# Designing a minibinder against an MSP domain

The target is an MSP domain-containing protein from a tetrapod, and the sequence used may be just one domain of it. The site combines a largely hydrophobic helical segment near the C-terminus with neighbouring strands and loops that carry polar and charged groups.

Target sequence: MAKVEQVQSLEPQHELKFKGPFTDVVTTNLKLGNPSDQNVCFKVKTTAPHRYCVRPNSGIINVGTSINVSVMLQSFDYDPNEKSKHKFMVQSMFAPTVTSDMEALWKEAKPDDLMDSMNLPSYCHNSDIFLSILTTLGILST

Starting binder, 73 residues: SLTEQFKNLDSLDEEGKIRFLRNIVESERFLGAQKKGKRVYLYFRENEKTIVRFKLYRKDGELVVEKKTEPAN

All structures and effects here are computational: prediction, not an assay, decides each outcome. Each mutant carries one replacement in the binder and is compared with the reference, the best design up to that point.

## Y to L at position 57

The verdict on Y to L at position 57 is that it changes little in predicted binding. This residue, in the binder's third strand, only grazes target L137 whether it is tyrosine or leucine. Binder R58 now packs against L137, to no evident benefit. The starting design remains the reference.

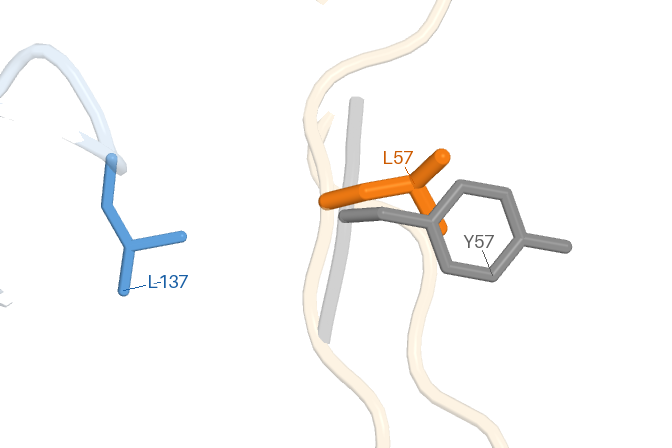
Y to L at position 57 beside target L137, with the old side chain gray, the new one orange and target residues blue. The close-ups each come from a single predicted structure, whose polar contacts are dashed; the text counts only contacts that most of the models share.

## E to W at position 70

Given E to W at position 70, the mutant is expected to bind less well than the reference. E70, in the binder's fourth strand, forms a salt bridge with target K83. Tryptophan is bulky and uncharged, and the mutant has no reliable bound pose. Losing the charge pair is a plausible cause, so E70 stays.

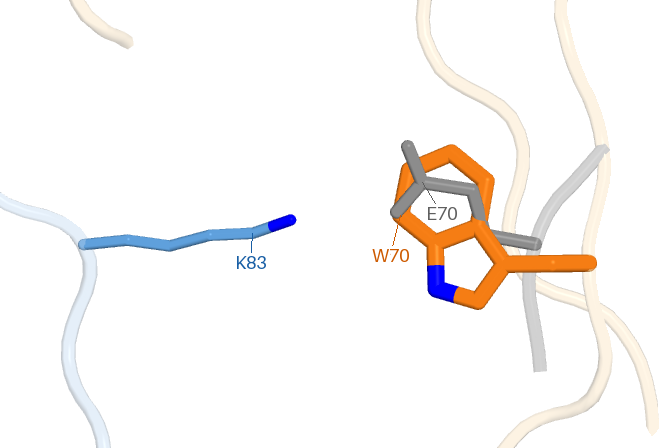
E to W at position 70 near target K83, with the mutant laid onto the reference pose.

## R to M at position 58

Taken on its own, R to M at position 58 appears to favor binding in the prediction. The arginine, in the third strand, hydrogen-bonds to the backbone of target L137, whereas methionine only brushes that residue. Elsewhere, binder L21 gains contact with target I133, and binder L63 with L137. An uncharged side chain may let this hydrophobic region settle together more closely. This mutant becomes the reference.

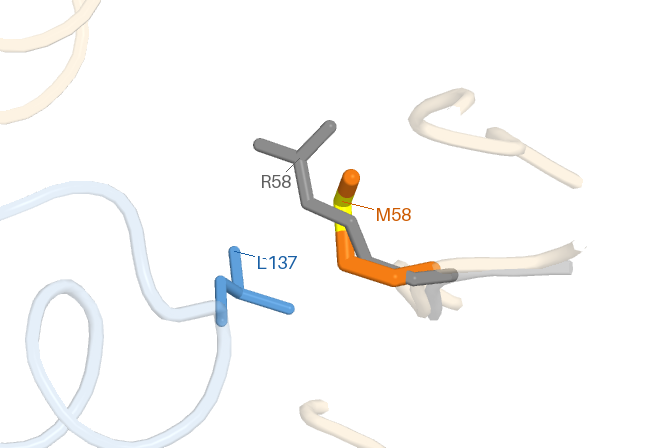
R to M at position 58 beside target L137.

## S to E at position 27

S to E at position 27 is judged inconsequential for predicted binding. The serine sits in a binder loop and makes only glancing contact with target K17. Although glutamate could in principle pair with that lysine, it forms no lasting contact with the target. The reference keeps S27.

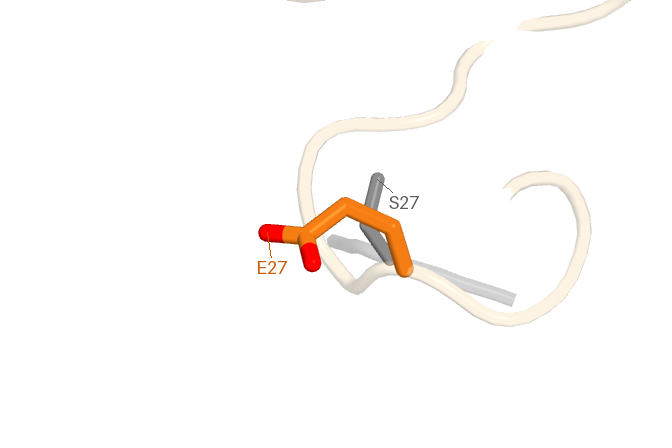
S to E at position 27, with no target residue close enough to be drawn.

## F to L at position 30

With F to L at position 30, the mutant is expected to fall short of the reference. This loop phenylalanine packs against target H125 and I129, and its backbone hydrogen-bonds to target K17. Leucine barely reaches K17 and H125. Binder M58 gains packing on L137, but L21 and L42 lose target I133, and Q34 loses its hydrogen bond to target N81. The ring probably helps seat a wider region, and it is kept.

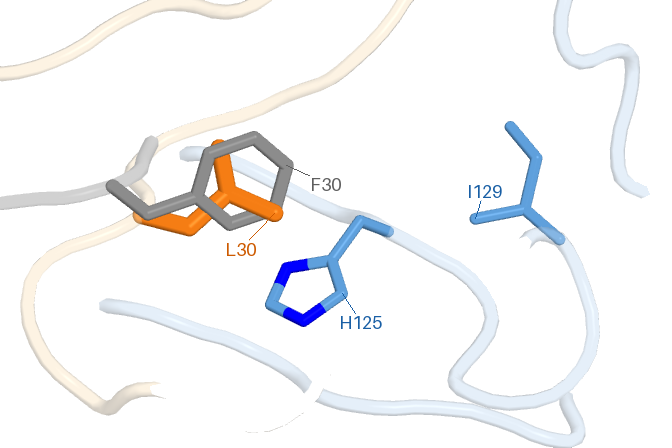
F to L at position 30 with target H125 and I129.

## K to R at position 17

By itself, K to R at position 17 appears to disfavor modelled binding. This is the binder's own K17, in its second helix. Lysine and arginine are both positive and both pack against target I139, so the contacts do not explain the decline. The lysine stays.

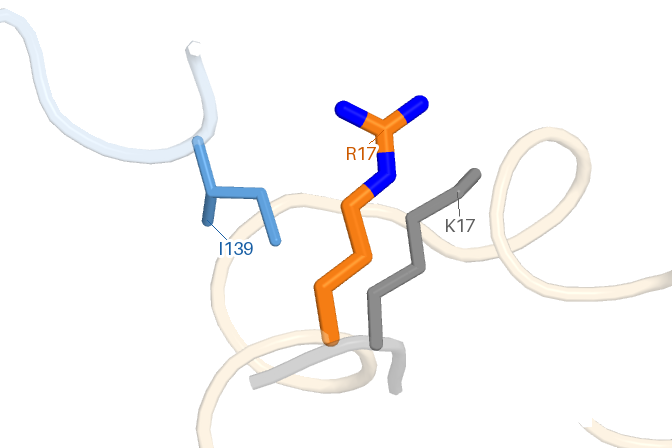
K to R at binder position 17 beside target I139.

## L to F at position 31

The predicted verdict on L to F at position 31 is strongly detrimental. L31, in the binder's first strand, packs against target E15 and Y123. With phenylalanine, no dependable pose emerges. The side chain is still hydrophobic, which suggests that the trouble is the size or shape of the ring. The reference is unchanged.

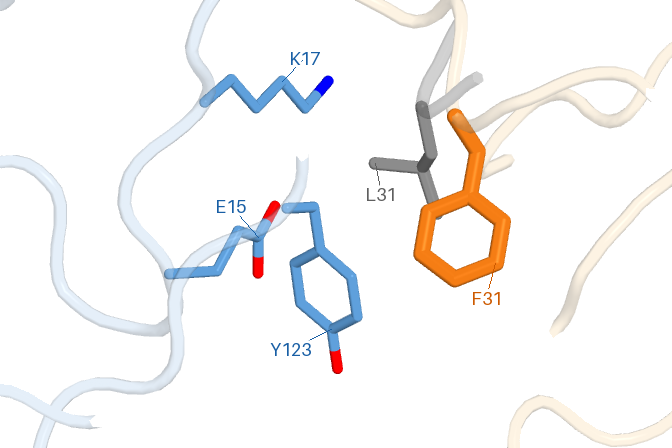
L to F at position 31 among target E15, K17 and Y123.

## L to Y at position 56

Given L to Y at position 56, the mutant is expected to bind more weakly than the reference. Both side chains pack against target L137 from the third strand, but in the mutant binder I18 loses contact with target L134. The larger, more polar tyrosine may disturb the fit against the target's helix. L56 is retained.

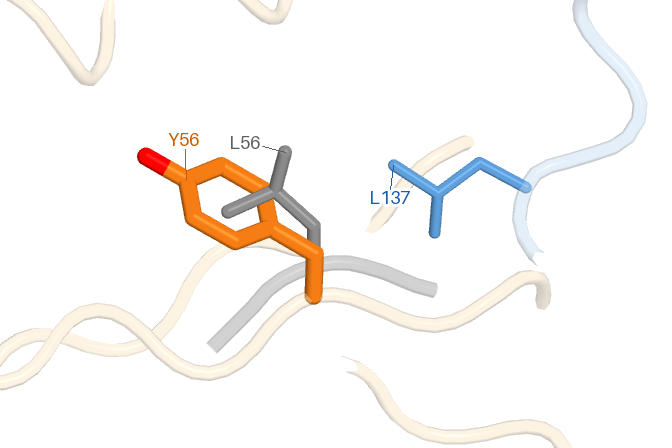
L to Y at position 56 beside target L137.

## A to L at position 33

Taken alone, A to L at position 33 is predicted to disfavor binding heavily. The alanine, in the first strand, packs against target I129. The leucine mutant cannot be placed on the target with confidence, perhaps because its side chain needs more room than this spot offers. It is set aside.

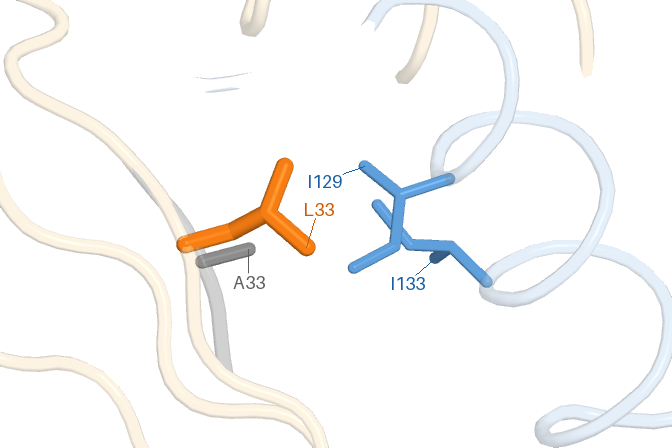
A to L at position 33 with target I129 and I133.

## L to Y at position 31

Y in place of L at position 31 is judged very harmful to predicted binding. Leucine's packing against target E15 and Y123 again gives way to an uncertain pose. Tyrosine adds a hydroxyl to the phenylalanine ring and fares similarly, which points to the ring as the problem. L31 stays.

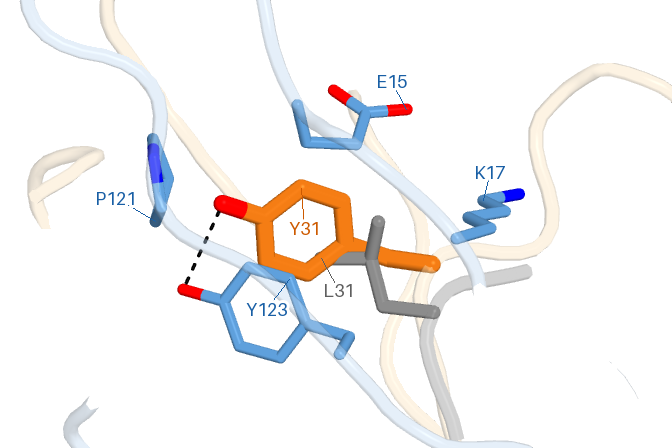
L to Y at position 31 among target E15, K17, P121 and Y123.

## A to T at position 33

Given A to T at position 33, the mutant is expected to surpass the reference. Alanine packs against target I129, whereas threonine packs against F130, and the pose shifts. Binder E14 gains contact with target L140 and S141, and I18 with L140. In exchange, I18 leaves target L134, L21 leaves I133, and R22 leaves F130.

Threonine is smaller than leucine and branches close to the backbone. It may fit where leucine cannot, while favoring a new seating of the target's C-terminal segment. This mutant, carrying M58 and T33, becomes the reference.

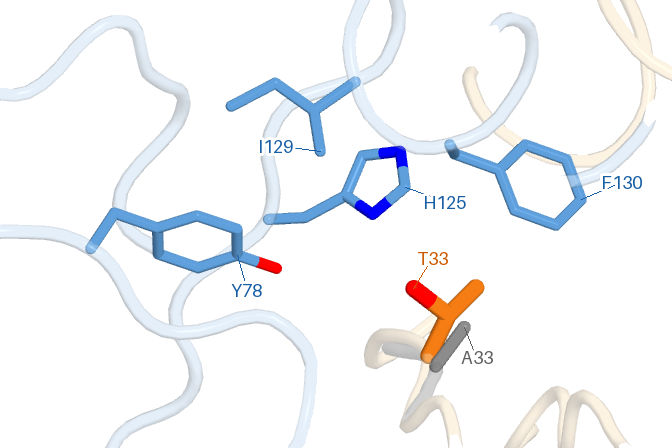
A to T at position 33 among target Y78, H125, I129 and F130.

## Q to H at position 34

On its own, Q to H at position 34 appears to weaken computed binding greatly. The glutamine, in the first strand, hydrogen-bonds to the backbone of target N81 and packs along N81, E82 and K83. Histidine keeps only the packing on E82 and K83. The pose shifts, bringing binder F30 and T33 against target I129 and R22 against F130, while E14 loses its hold on S141. The ring probably cannot match the reach of the flexible amide. Q34 is kept.

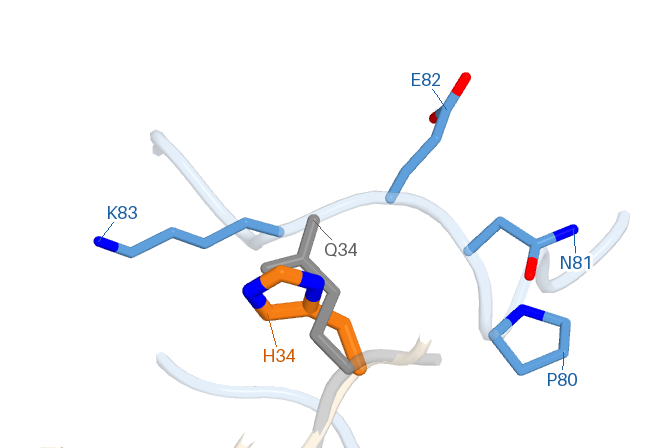
Q to H at position 34 along target P80, N81, E82 and K83.

## L to F at position 31, alongside T33

Made on the reference that carries T33, L to F at position 31 is judged strongly detrimental to predicted binding. Leucine still packs against target E15 and Y123, and phenylalanine again leaves the pose unresolved. The new seating seems to make no extra room here, so the reference stands.

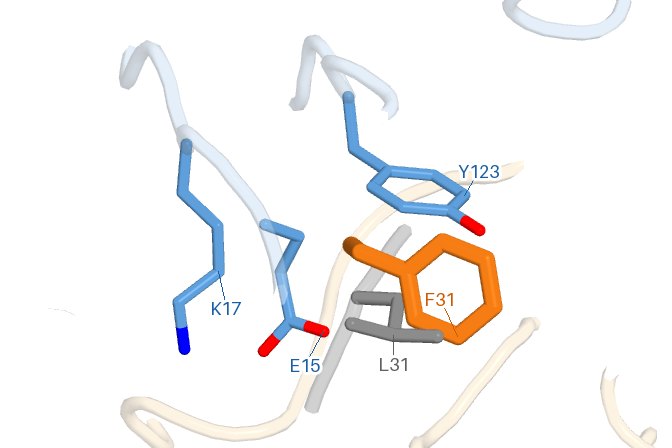
L to F at position 31 among target E15, K17 and Y123, with the mutant laid onto the reference pose.

## L to N at position 21

With L to N at position 21, the mutant is expected to fall far short of the reference. L21, in the second helix, packs against target F130, L134 and L140. In a shifted pose, asparagine hydrogen-bonds to the backbone of S127, I129 and F130 and lies against D128 and F130. Binder L9 and F20 gain contact with F130, and V40 with I133, but E14 loses S141. The new hydrogen bonds apparently cannot make up for a hydrophobic anchor. L21 stays.

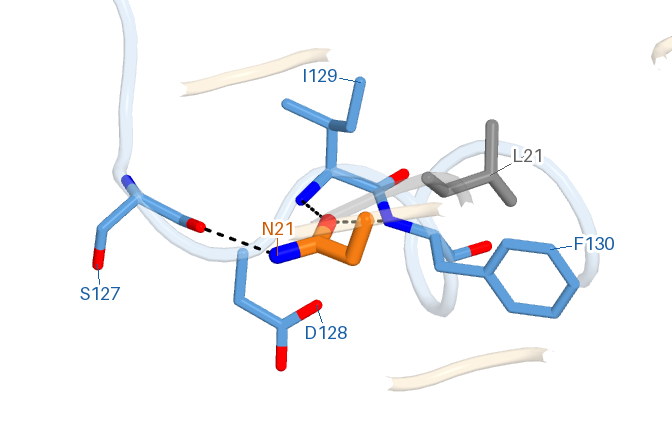
L to N at position 21 with target S127, D128, I129 and F130, the reference binder laid onto the new pose.

## E to G at position 14

Taken on its own, E to G at position 14 is predicted to disfavor binding severely. E14, in the second helix, packs against target L140 and S141 and hydrogen-bonds to both the side chain and backbone of S141. The glycine mutant has no trustworthy pose. Glycine removes the side chain and also tends to destabilize helices, and either effect could contribute. E14 is retained.

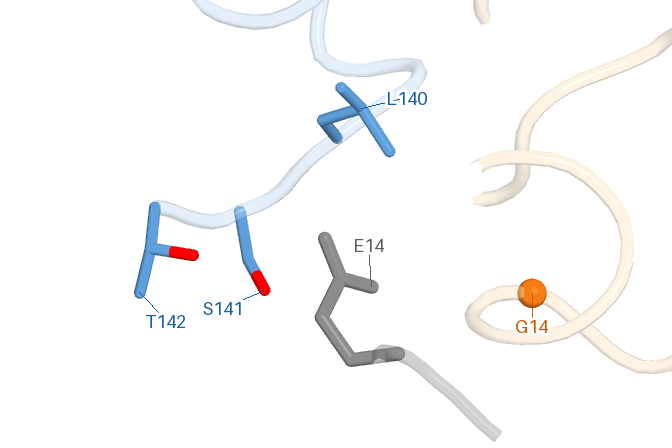
E to G at position 14 near target L140, S141 and T142, with the mutant laid onto the reference pose.

## L to H at position 31

The verdict on L to H at position 31 is a large loss in predicted binding. Where leucine packs against target E15 and Y123, histidine yields no convincing pose. It is smaller and more polar than phenylalanine, yet just as flat and rigid, so shape may matter more than size alone. The reference keeps leucine.

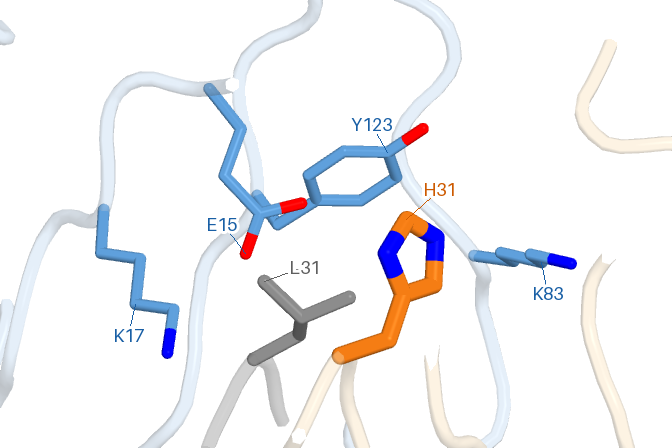
L to H at position 31 among target E15, K17, K83 and Y123.

## E to K at position 26

Given E to K at position 26, the mutant is expected to bind much less well than the reference. E26, in the second helix, forms a salt bridge with target K19. With the charge reversed, no confident placement is found, probably because an attraction has become a repulsion. E26 stays.

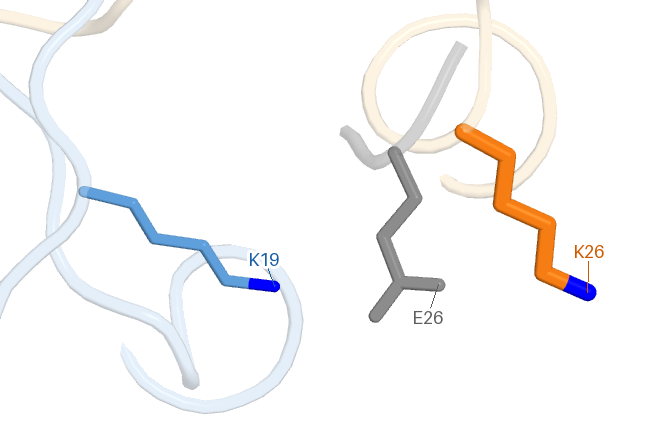
E to K at position 26 beside target K19.

## K to R at position 35

By itself, K to R at position 35 appears to favor binding in the model. In the first strand, both residues make a backbone-to-backbone hydrogen bond with target P80 and pack against I133, though arginine gives up lysine's packing on P80. Binder L21 gains contact with target L131, while K38 loses L137. The extra packing around L21 may help, but the contacts offer no clear explanation. This mutant becomes the reference.

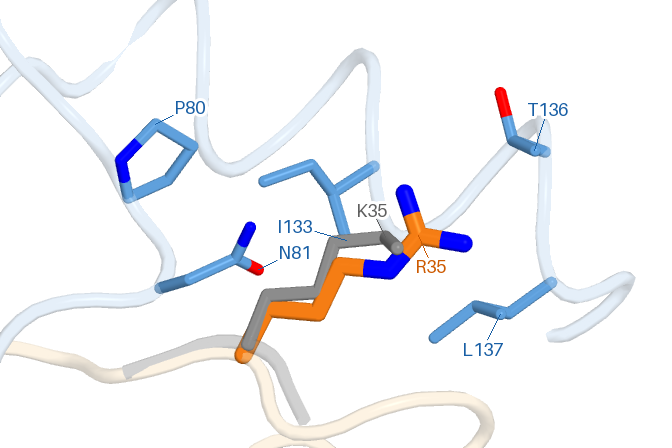
K to R at position 35 among target P80, N81, I133, T136 and L137.

## The resulting design

The best design carries R to M at position 58, A to T at position 33 and K to R at position 35. It is predicted to bind far better than the starting design, and its interface is modelled with confidence.

Final sequence: SLTEQFKNLDSLDEEGKIRFLRNIVESERFLGTQRKGKRVYLYFRENEKTIVRFKLYMKDGELVVEKKTEPAN

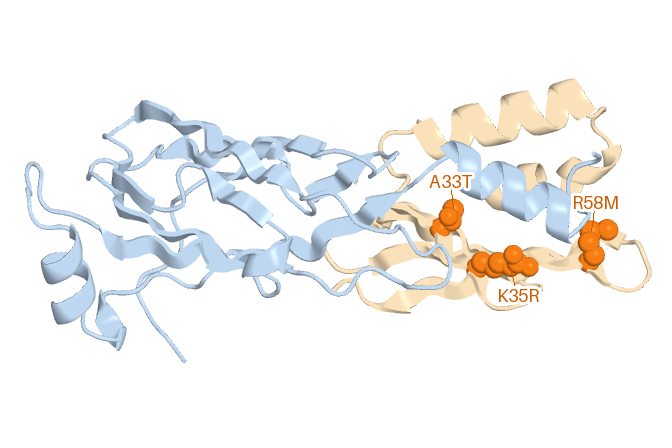
The whole final complex, with the target pale blue, the binder pale orange and the side chains that differ from the start as orange spheres.

## What this target wants from a binder

The predictions favor hydrophobic packing against the target's C-terminal segment. Binder L21 meets target F130, L131, L134 and L140, with V25, V40 and L42 also against F130. Position 33 suits threonine better than alanine or leucine. Position 58 does better with methionine than arginine, and ends up beside target G138 and I139.

Against the target's strands, shape appears to matter. Position 30 favors an aromatic ring on target H125, while position 31 favors leucine on E15 and Y123 over every ring tried.

Around this packing, the predictions favor specific polar partners: binder E14 for target S141, Q34 for the backbone of N81, E26 for K19 and E70 for K83. Binder R22 and R45 also pair with target D128 and E15, though neither was varied. Arginine is preferred to lysine at position 35 and the reverse at position 17, for unclear reasons. The replacements tried at 27 and 57 make little difference.

The predictions argue against rings at 31, a bulky side chain at 33, tyrosine at 56, a polar residue at 21, and replacements that break the hydrogen bonds or salt bridges at 14, 26, 34 and 70.